# Reading an antibody interface on a Streptomyces RelE/ParE toxin

The surface covered by this antibody Fv has two main parts: a strand near the target's N-terminus, and a helical face where hydrophobic side chains lie among charged ones. The target is a Streptomyces toxin of the RelE/ParE family, from a type II toxin-antitoxin system, and the sequence may represent one domain of it.

Target: MYELRYDPIIETVWDSLPDQARDRFDRAILAACEDPFGTTEPYGIDDGITRTLVLPETAAVLLVSHAPRKILRILQITHLG

Starting design: VH: QVQLQESGPGLVKPSETLSLTCTVSGFSMSLQDYHWVRQAPGKGLEWLGVIVMNGDTEYNTPFTSRLTISVDTSKNQFSLKLSSVTAADTAVYYCARSANSYFDHWGQGTLVTVSS VL: EIVLTQSPDFQSVTPKEKVTITCRASQSVSDELHWYQQKPDQSPKLLIKHASTLASGIPSRFSGSGSGTDFTLTINSLEAEDAATYYCQQSYDYPWTFGQGTKLEIK

Backbone model:
Amino acid sequence: MYELRYDPIIETVWDSLPDQARDRFDRAILAACEDPFGTTEPYGIDDGITRTLVLPETAAVLLVSHAPRKILRILQITHLG
Amino acid sequence: QVQLQESGPGLVKPSETLSLTCTVSGFSMSLQDYHWVRQAPGKGLEWLGVIVMNGDTEYNTPFTSRLTISVDTSKNQFSLKLSSVTAADTAVYYCARSANSYFDHWGQGTLVTVSS
Amino acid sequence: EIVLTQSPDFQSVTPKEKVTITCRASQSVSDELHWYQQKPDQSPKLLIKHASTLASGIPSRFSGSGSGTDFTLTINSLEAEDAATYYCQQSYDYPWTFGQGTKLEIK
């Protein structure tokens, strides 16, 4: 399982999501931490590490690191609604 | 915002089970890791274990046979059970949340005394 | 298990002086080293995360440095309210561990 990382700015956006959007986002991020490449799409050109997660009400840009530790970092959250 | 509060008996008899609950408020428990840390009187901090966001647990080596950490997300609570206690288990017990691998929120702590 | 050794165990310091506390890890922890302040009868409070990043709301007189095995917490121009015990903590590998603590008193 990948370890989740995010900066305070991301936490602020995350905390501001409406409850239903946040619940869906939370479940999707947990799934991405278990299987980042099976649950996300490449962000633009596939560089093997930058991913996007798109849901009805939110989108996120993710960075996947493998060494020295497995880390999934949230770079951006956008509320689409 | 996020608040953690320990609760449970302050006095436990030797050989019995120490049982504590941590209530989390102000934010959903999903996607964070929840820990127990203790501090014997006049001593340093000792990490006991964690329940991670996917429900897996990790326990400090001396406690693997005696410690159980569990979560009830419907009540926003996680708990500690430490069996077969002795006077050496007398300590202030803290619950704590980690995000990004550091403890960003701590409970106020509760003293548990193990005495006959 | 990763052992963290702090130095010194205890220091009595005059206000406005610079204080340096070190933490040495028994093996590399990369930047997964964090510093906490604990005042008597209080919960620990995060000061520095990931070796050098100041936590929100912490005065700029606090700073951290290092990576790998050798880490330093610095308090520039010590204030009376800084009397406390300071702990380093690693999150690189389970079990997570704390240093033994460094107690600062103000003269």

All structures and binding outcomes here are computed predictions, with no measurements behind them. Binder residues carry H: or L: for the heavy or light chain, and target residues have no prefix. Numbering runs sequentially along each chain, without an antibody numbering scheme.

At the start, heavy-chain loops CDR-H1 and CDR-H2 cover the hydrophobic patch formed by L4, W14, I29, L30 and C33. CDR-H3 meets R5, Y6 and E11, while the light chain reaches R5 and R69. Each variant is made from, and compared with, the parent sequence, meaning the best design so far.

## H:N100Q

H:N100Q, in CDR-H3, is a predicted regression from the parent sequence. Asparagine rests against R5 and hydrogen-bonds to the Y6 backbone. Glutamine keeps both interactions and adds packing against Y6, while H:F27 loses touch with D15. The local contacts do not explain the decline, though the longer amide may fit less comfortably. H:N100 stays.

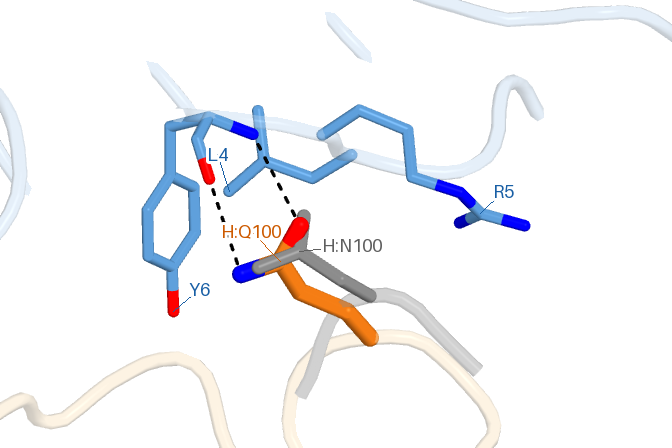
H:N100Q beside L4, R5 and Y6, with the old side chain in gray, the new one in orange and target residues in blue. Here and below, any dashes link polar atoms that lie close in one sampled model; some don't hold up in repeat predictions, and the text doesn't count them.

## H:S30T

Predicted binding after H:S30T is on par with that of the parent sequence. Serine and threonine both offer a hydroxyl at this CDR-H1 position, and both hydrogen-bond to D26. The extra methyl brings no evident benefit, and the mutation is not kept.

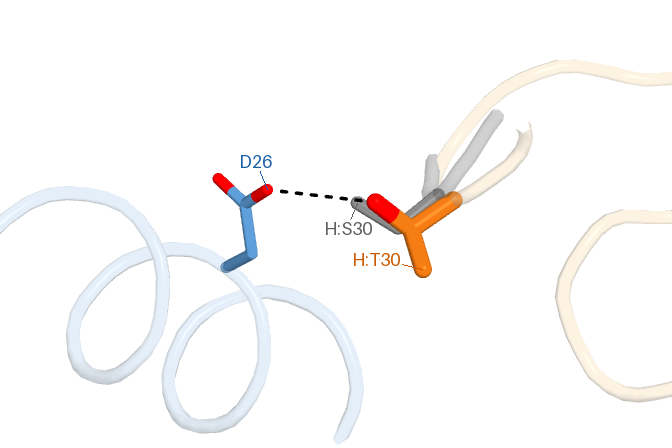
H:S30T beside target residue D26.

## H:F27D

Here H:F27D sharply lowers predicted binding. The CDR-H1 phenylalanine lies against D15 and R22, but the aspartate variant cannot be placed reliably on the target, so its contacts are unknown. Removing a broad ring and introducing negative charge near D15 are both plausible costs. H:F27 stays.

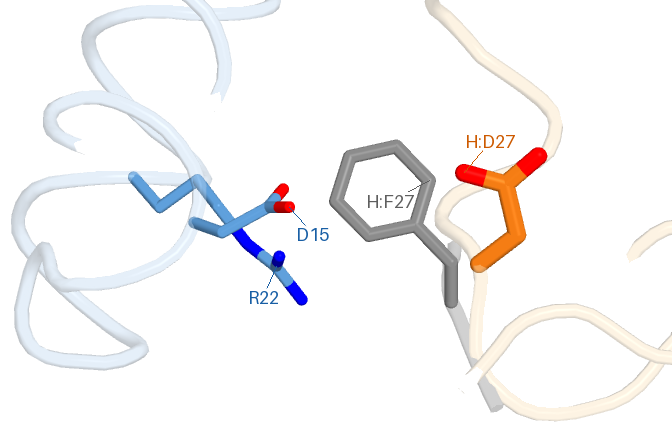
H:F27D near D15 and R22, with the variant overlaid on the parent's pose.

## H:Q32I

H:Q32I makes no appreciable difference to modelled complex formation. Either side chain at this CDR-H1 position only grazes Y6. Elsewhere, H:M29 settles against W14 and H:N100 against Y6, while H:S101 loses its hydrogen bond to R5. These shifts may offset each other, and the parent sequence stands.

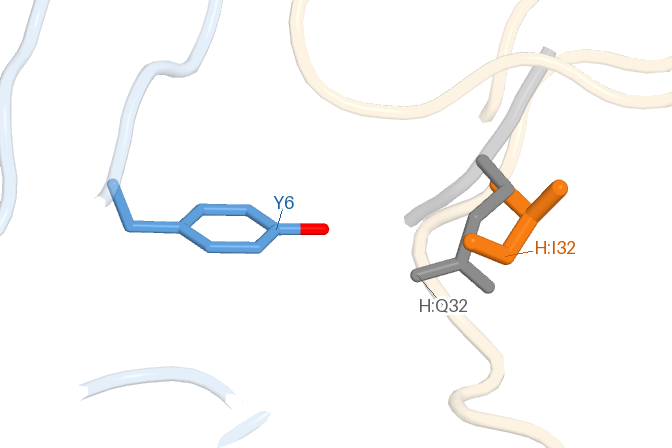
H:Q32I near target residue Y6.

## H:F27Y

H:F27Y yields essentially no predicted change from the parent sequence. Tyrosine keeps the contact with R22 but gives up the one with D15. Set beside the aspartate result, this suggests that an aromatic ring is the useful feature, with or without a hydroxyl. Phenylalanine is retained.

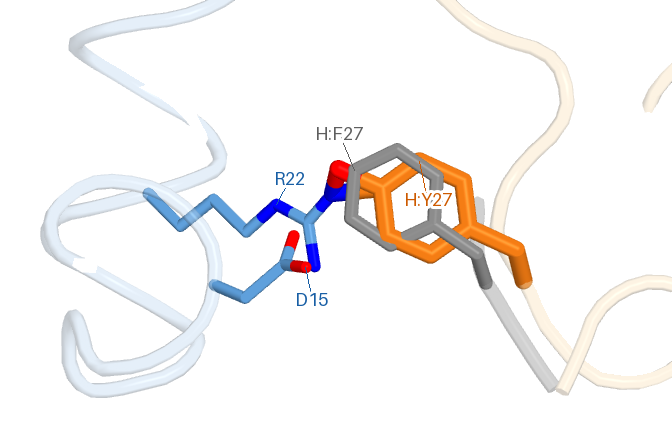
H:F27Y with target residues D15 and R22.

## H:M53F

After H:M53F, computed binding is better than that of the parent sequence. This CDR-H2 position touches M1, L4, L30 and C33 both before and after. Since the partners are unchanged, the gain probably comes from the quality of the fit: a rigid ring offers a broad nonpolar surface and has less flexibility to lose than methionine. H:F53 is carried forward.

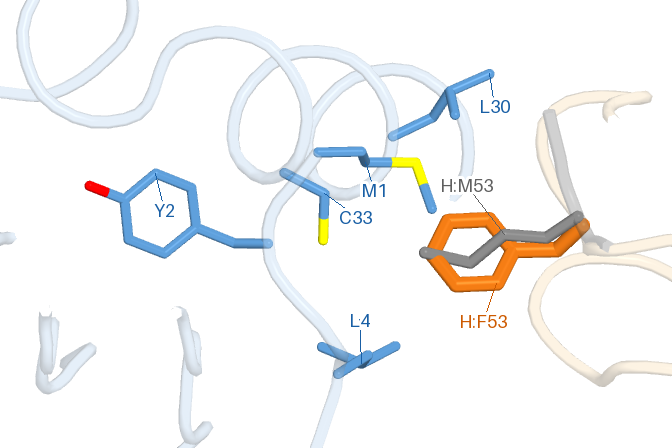
H:M53F among target residues M1, Y2, L4, L30 and C33.

## H:L31M

Here H:L31M raises predicted binding. In the current parent, this CDR-H1 leucine contacts L4, W14, D26 and I29. Methionine exchanges L4 for L30 and keeps the rest. Its flexible, unbranched chain may adapt better to the hydrophobic patch in this background, where H:F53 also covers L4. H:M31 joins the parent sequence.

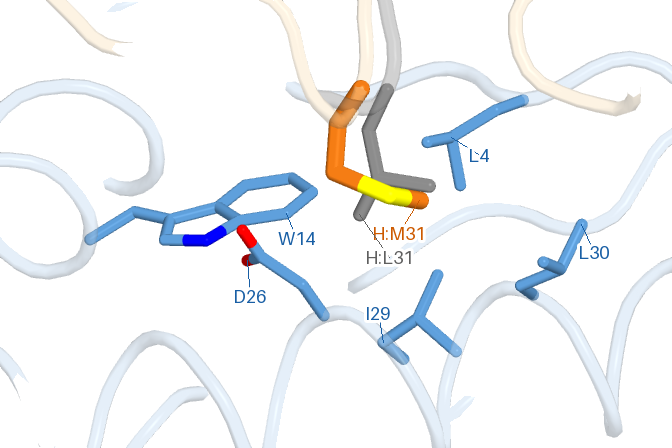
H:L31M among target residues L4, W14, D26, I29 and L30.

## H:S28R

H:S28R brings a gain in modelled complex formation. Serine at this CDR-H1 position has no lasting contact with the target, whereas arginine reaches D23 and forms a salt bridge. It also approaches the positive R22, but attraction to the acidic part of the helix appears to outweigh that repulsion. H:R28 is carried forward.

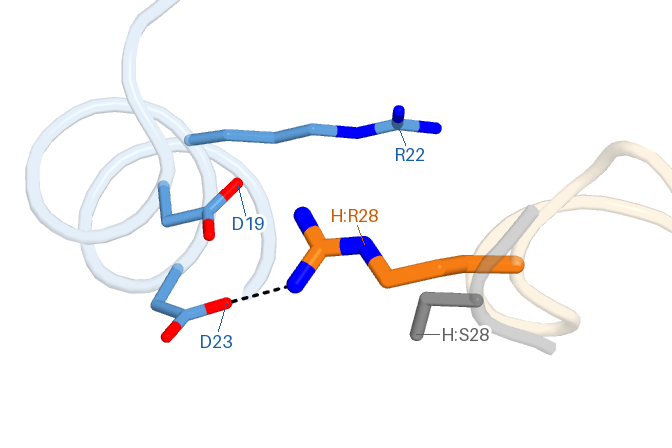
H:S28R with target residues D19, R22 and D23.

## H:Q32I with H:R28, H:M31 and H:F53

On this updated parent sequence, H:Q32I produces no real change in predicted binding. Contact with Y6 remains marginal. H:M29 gains packing against Y6 and W14, and H:R28 trades its D23 salt bridge for a backbone hydrogen bond with D15. The loop's contacts seem to rearrange without net benefit, so H:Q32 stays.

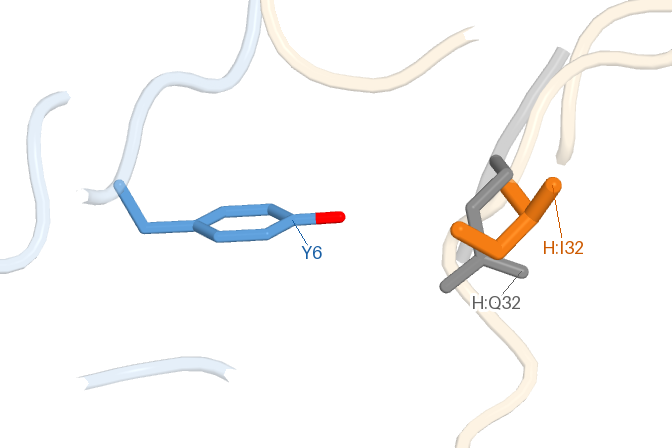
H:Q32I and target residue Y6.

## H:S101W

Binding after H:S101W is predicted to be worse than that of the parent sequence. The CDR-H3 serine hydrogen-bonds to R5. Tryptophan instead lies against E3 and R5, and H:N100 gains contact with Y6. A bulky ring probably suits this charged stretch of strand less well than a small hydroxyl, despite the added packing. H:S101 stays.

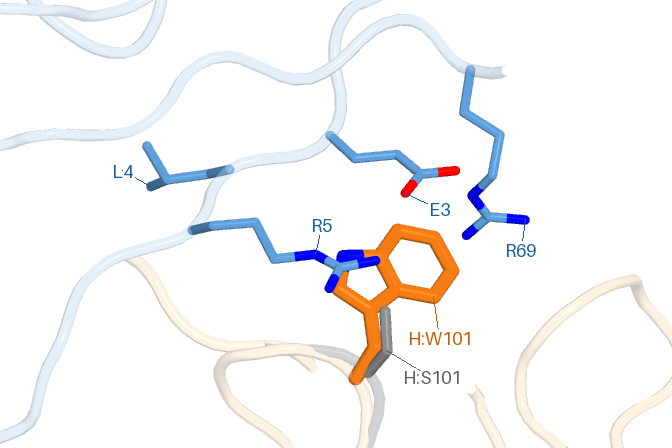
H:S101W with target residues E3, L4, R5 and R69.

## H:S30T with H:R28, H:M31 and H:F53

Here H:S30T keeps predicted binding steady. Threonine preserves serine's hydrogen bond to D26, as it did in the starting background, which suggests that the shared hydroxyl does the work. The parent sequence is unchanged.

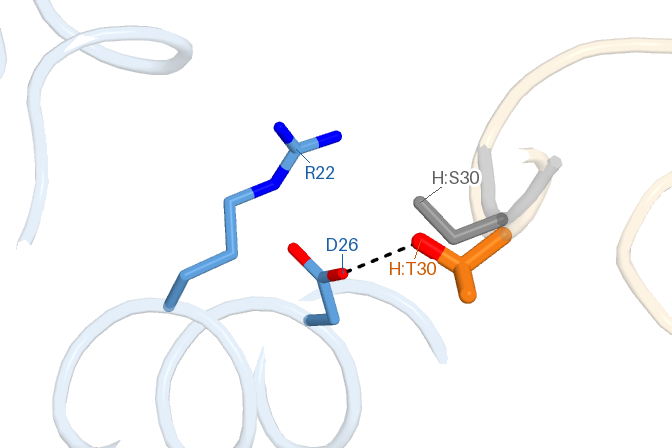
H:S30T near target residues R22 and D26.

## H:N100P

H:N100P causes a large loss in modelled complex formation. Proline still touches R5, but the hydrogen bond to the Y6 backbone disappears, as do the links from H:S101 to R5 and from H:R28 to D23. New hydrogen bonds from H:R28 to the L17 backbone and from H:S30 to R22 evidently do not compensate. Proline cannot donate a hydrogen bond and restricts the backbone, so it may also distort CDR-H3. It is discarded.

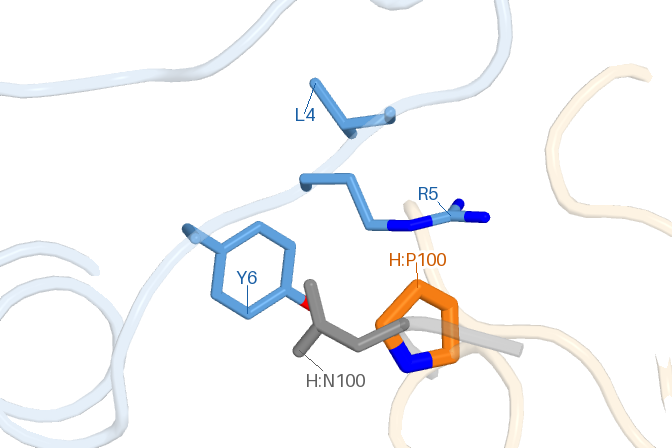
H:N100P beside target residues L4, R5 and Y6.

## L:S91R

L:S91R, in CDR-L3, amounts to no predicted change from the parent sequence. Serine's backbone hydrogen bond to R69 gives way to a salt bridge with E3, but the arginine also sits near the positive R5 and R69. Attraction and repulsion may roughly cancel.

The heavy chain shifts too, gaining hydrogen bonds with Y6, L17 and R22 while losing the D23 salt bridge, the H:M31 contact with L30 and the H:S101 bond to R5. L:S91 stays.

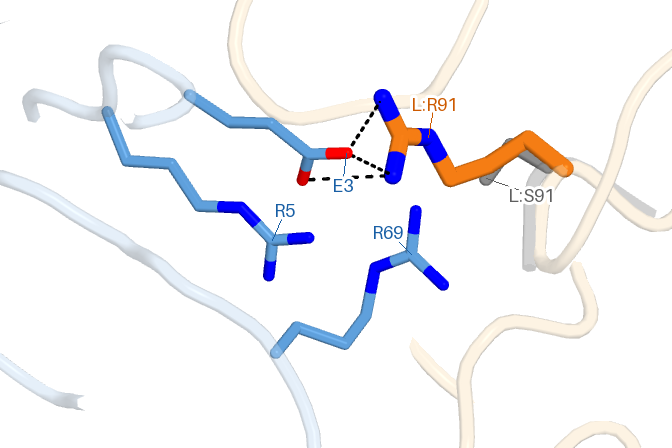
L:S91R with target residues E3, R5 and R69.

## H:N100R

Expected binding after H:N100R is worse than that of the parent sequence. Arginine spreads along L4, R5 and Y6 but lacks asparagine's bond to the Y6 backbone, and H:S101 loses its bond to R5. H:R28 meanwhile leaves D23 for D15 and L17. Wider contact seems a poor substitute for a close polar fit, and H:N100 is retained.

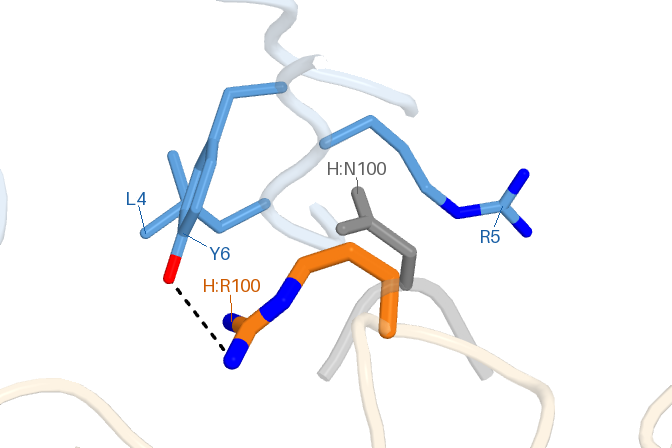
H:N100R beside target residues L4, R5 and Y6.

## H:N100W

Here H:N100W greatly lowers predicted binding. Tryptophan contacts R5, Y6 and R73, but the bond to the Y6 backbone is lost. Elsewhere, H:A99 gains contact with Y6 and H:S30 a backbone hydrogen bond with R22. Because glutamine keeps the Y6 bond and still falls short, the site probably favors both asparagine's compact size and its hydrogen bonding. The parent sequence stands.

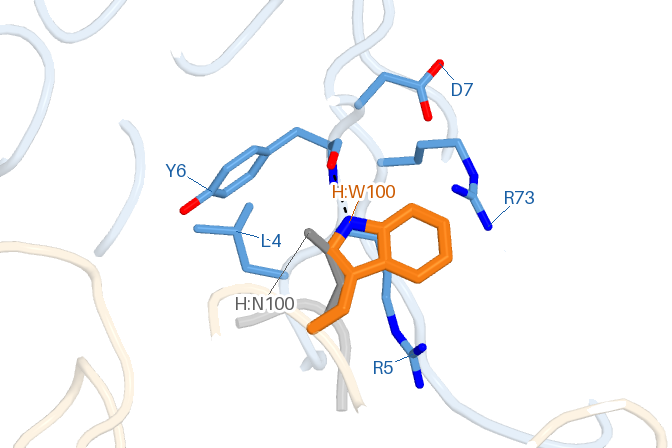
H:N100W with target residues L4, R5, Y6, D7 and R73.

## H:S30T, H:M31L and H:Q32I

Together, H:S30T, H:M31L and H:Q32I give a gain in modelled complex formation. H:T30 keeps the hydrogen bond to D26 and now also presses against that residue. The restored H:L31 reaches L4 while holding methionine's contacts with W14, D26, I29 and L30. H:I32 loses even the glancing contact with Y6, and H:S101 gains a hydrogen bond to E3.

H:S30T and H:Q32I are each neutral alone, and methionine outperforms leucine in an earlier background. These neighbors may therefore shape the loop cooperatively, and none can take the credit individually. All three mutations are carried forward.

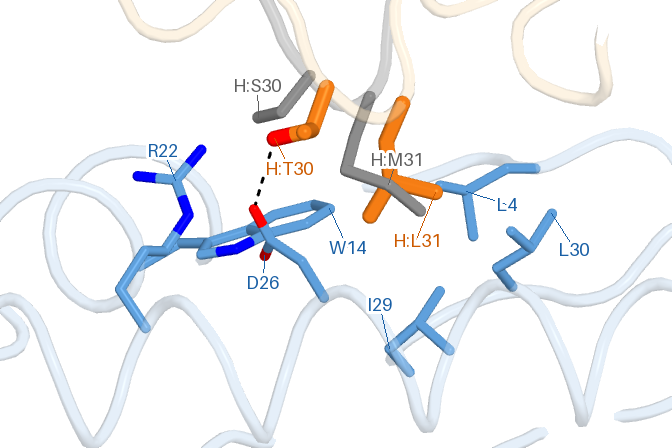
H:M31L and H:S30T with target residues L4, W14, R22, D26, I29 and L30.

## The final design

This last variant is the best overall, with a confidently modelled interface and far better predicted binding than the starting design. Its net mutations are H:S28R, H:S30T, H:Q32I and H:M53F.

Final design: VH: QVQLQESGPGLVKPSETLSLTCTVSGFRMTLIDYHWVRQAPGKGLEWLGVIVFNGDTEYNTPFTSRLTISVDTSKNQFSLKLSSVTAADTAVYYCARSANSYFDHWGQGTLVTVSS VL: EIVLTQSPDFQSVTPKEKVTITCRASQSVSDELHWYQQKPDQSPKLLIKHASTLASGIPSRFSGSGSGTDFTLTINSLEAEDAATYYCQQSYDYPWTFGQGTKLEIK

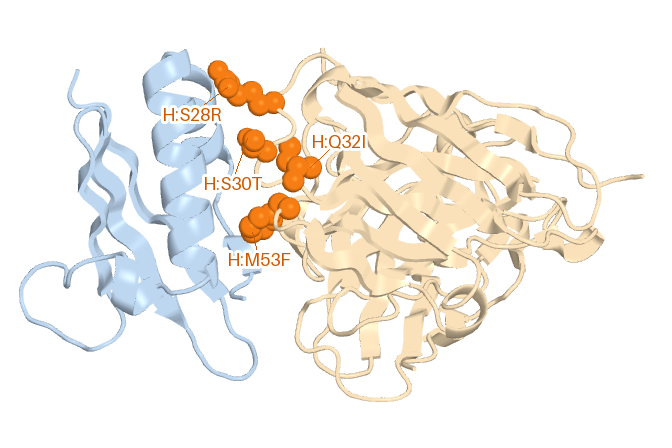
The whole final complex, with the target in pale blue, the binder in pale orange and side chains that differ from the start as orange spheres.

## What this target wants from a binder

The predictions favor nonpolar side chains over the hydrophobic patch. H:F53 covers M1, L4, L30 and C33, while H:L31 extends the coverage to W14 and I29. The choice between leucine and methionine there appears to depend on the neighbors, with leucine doing well alongside H:T30 and H:I32.

Around that patch, they favor well-matched polar groups. On the helix, H:R28 forms salt bridges with D19 and D23 in the final model, and H:T30 supplies a hydroxyl for D26. Along the strand, small side chains fare best: H:N100 bonds to the Y6 backbone, and H:S101 to E3 and R5. The light chain adds salt bridges from L:E32, which is never varied, to R5 and R69, and backbone hydrogen bonds from L:S91 and L:Y92 to R69.

The predictions argue against replacing H:N100 with a longer side chain or proline, replacing H:S101 with tryptophan, or exchanging the aromatic H:F27 for aspartate, even though that ring is not among the final model's main contacts. They also show no reward for reaching E3 with an arginine that must sit near R5 and R69. On this charged strand, they favor preserving a compact hydrogen-bonded fit over adding bulk.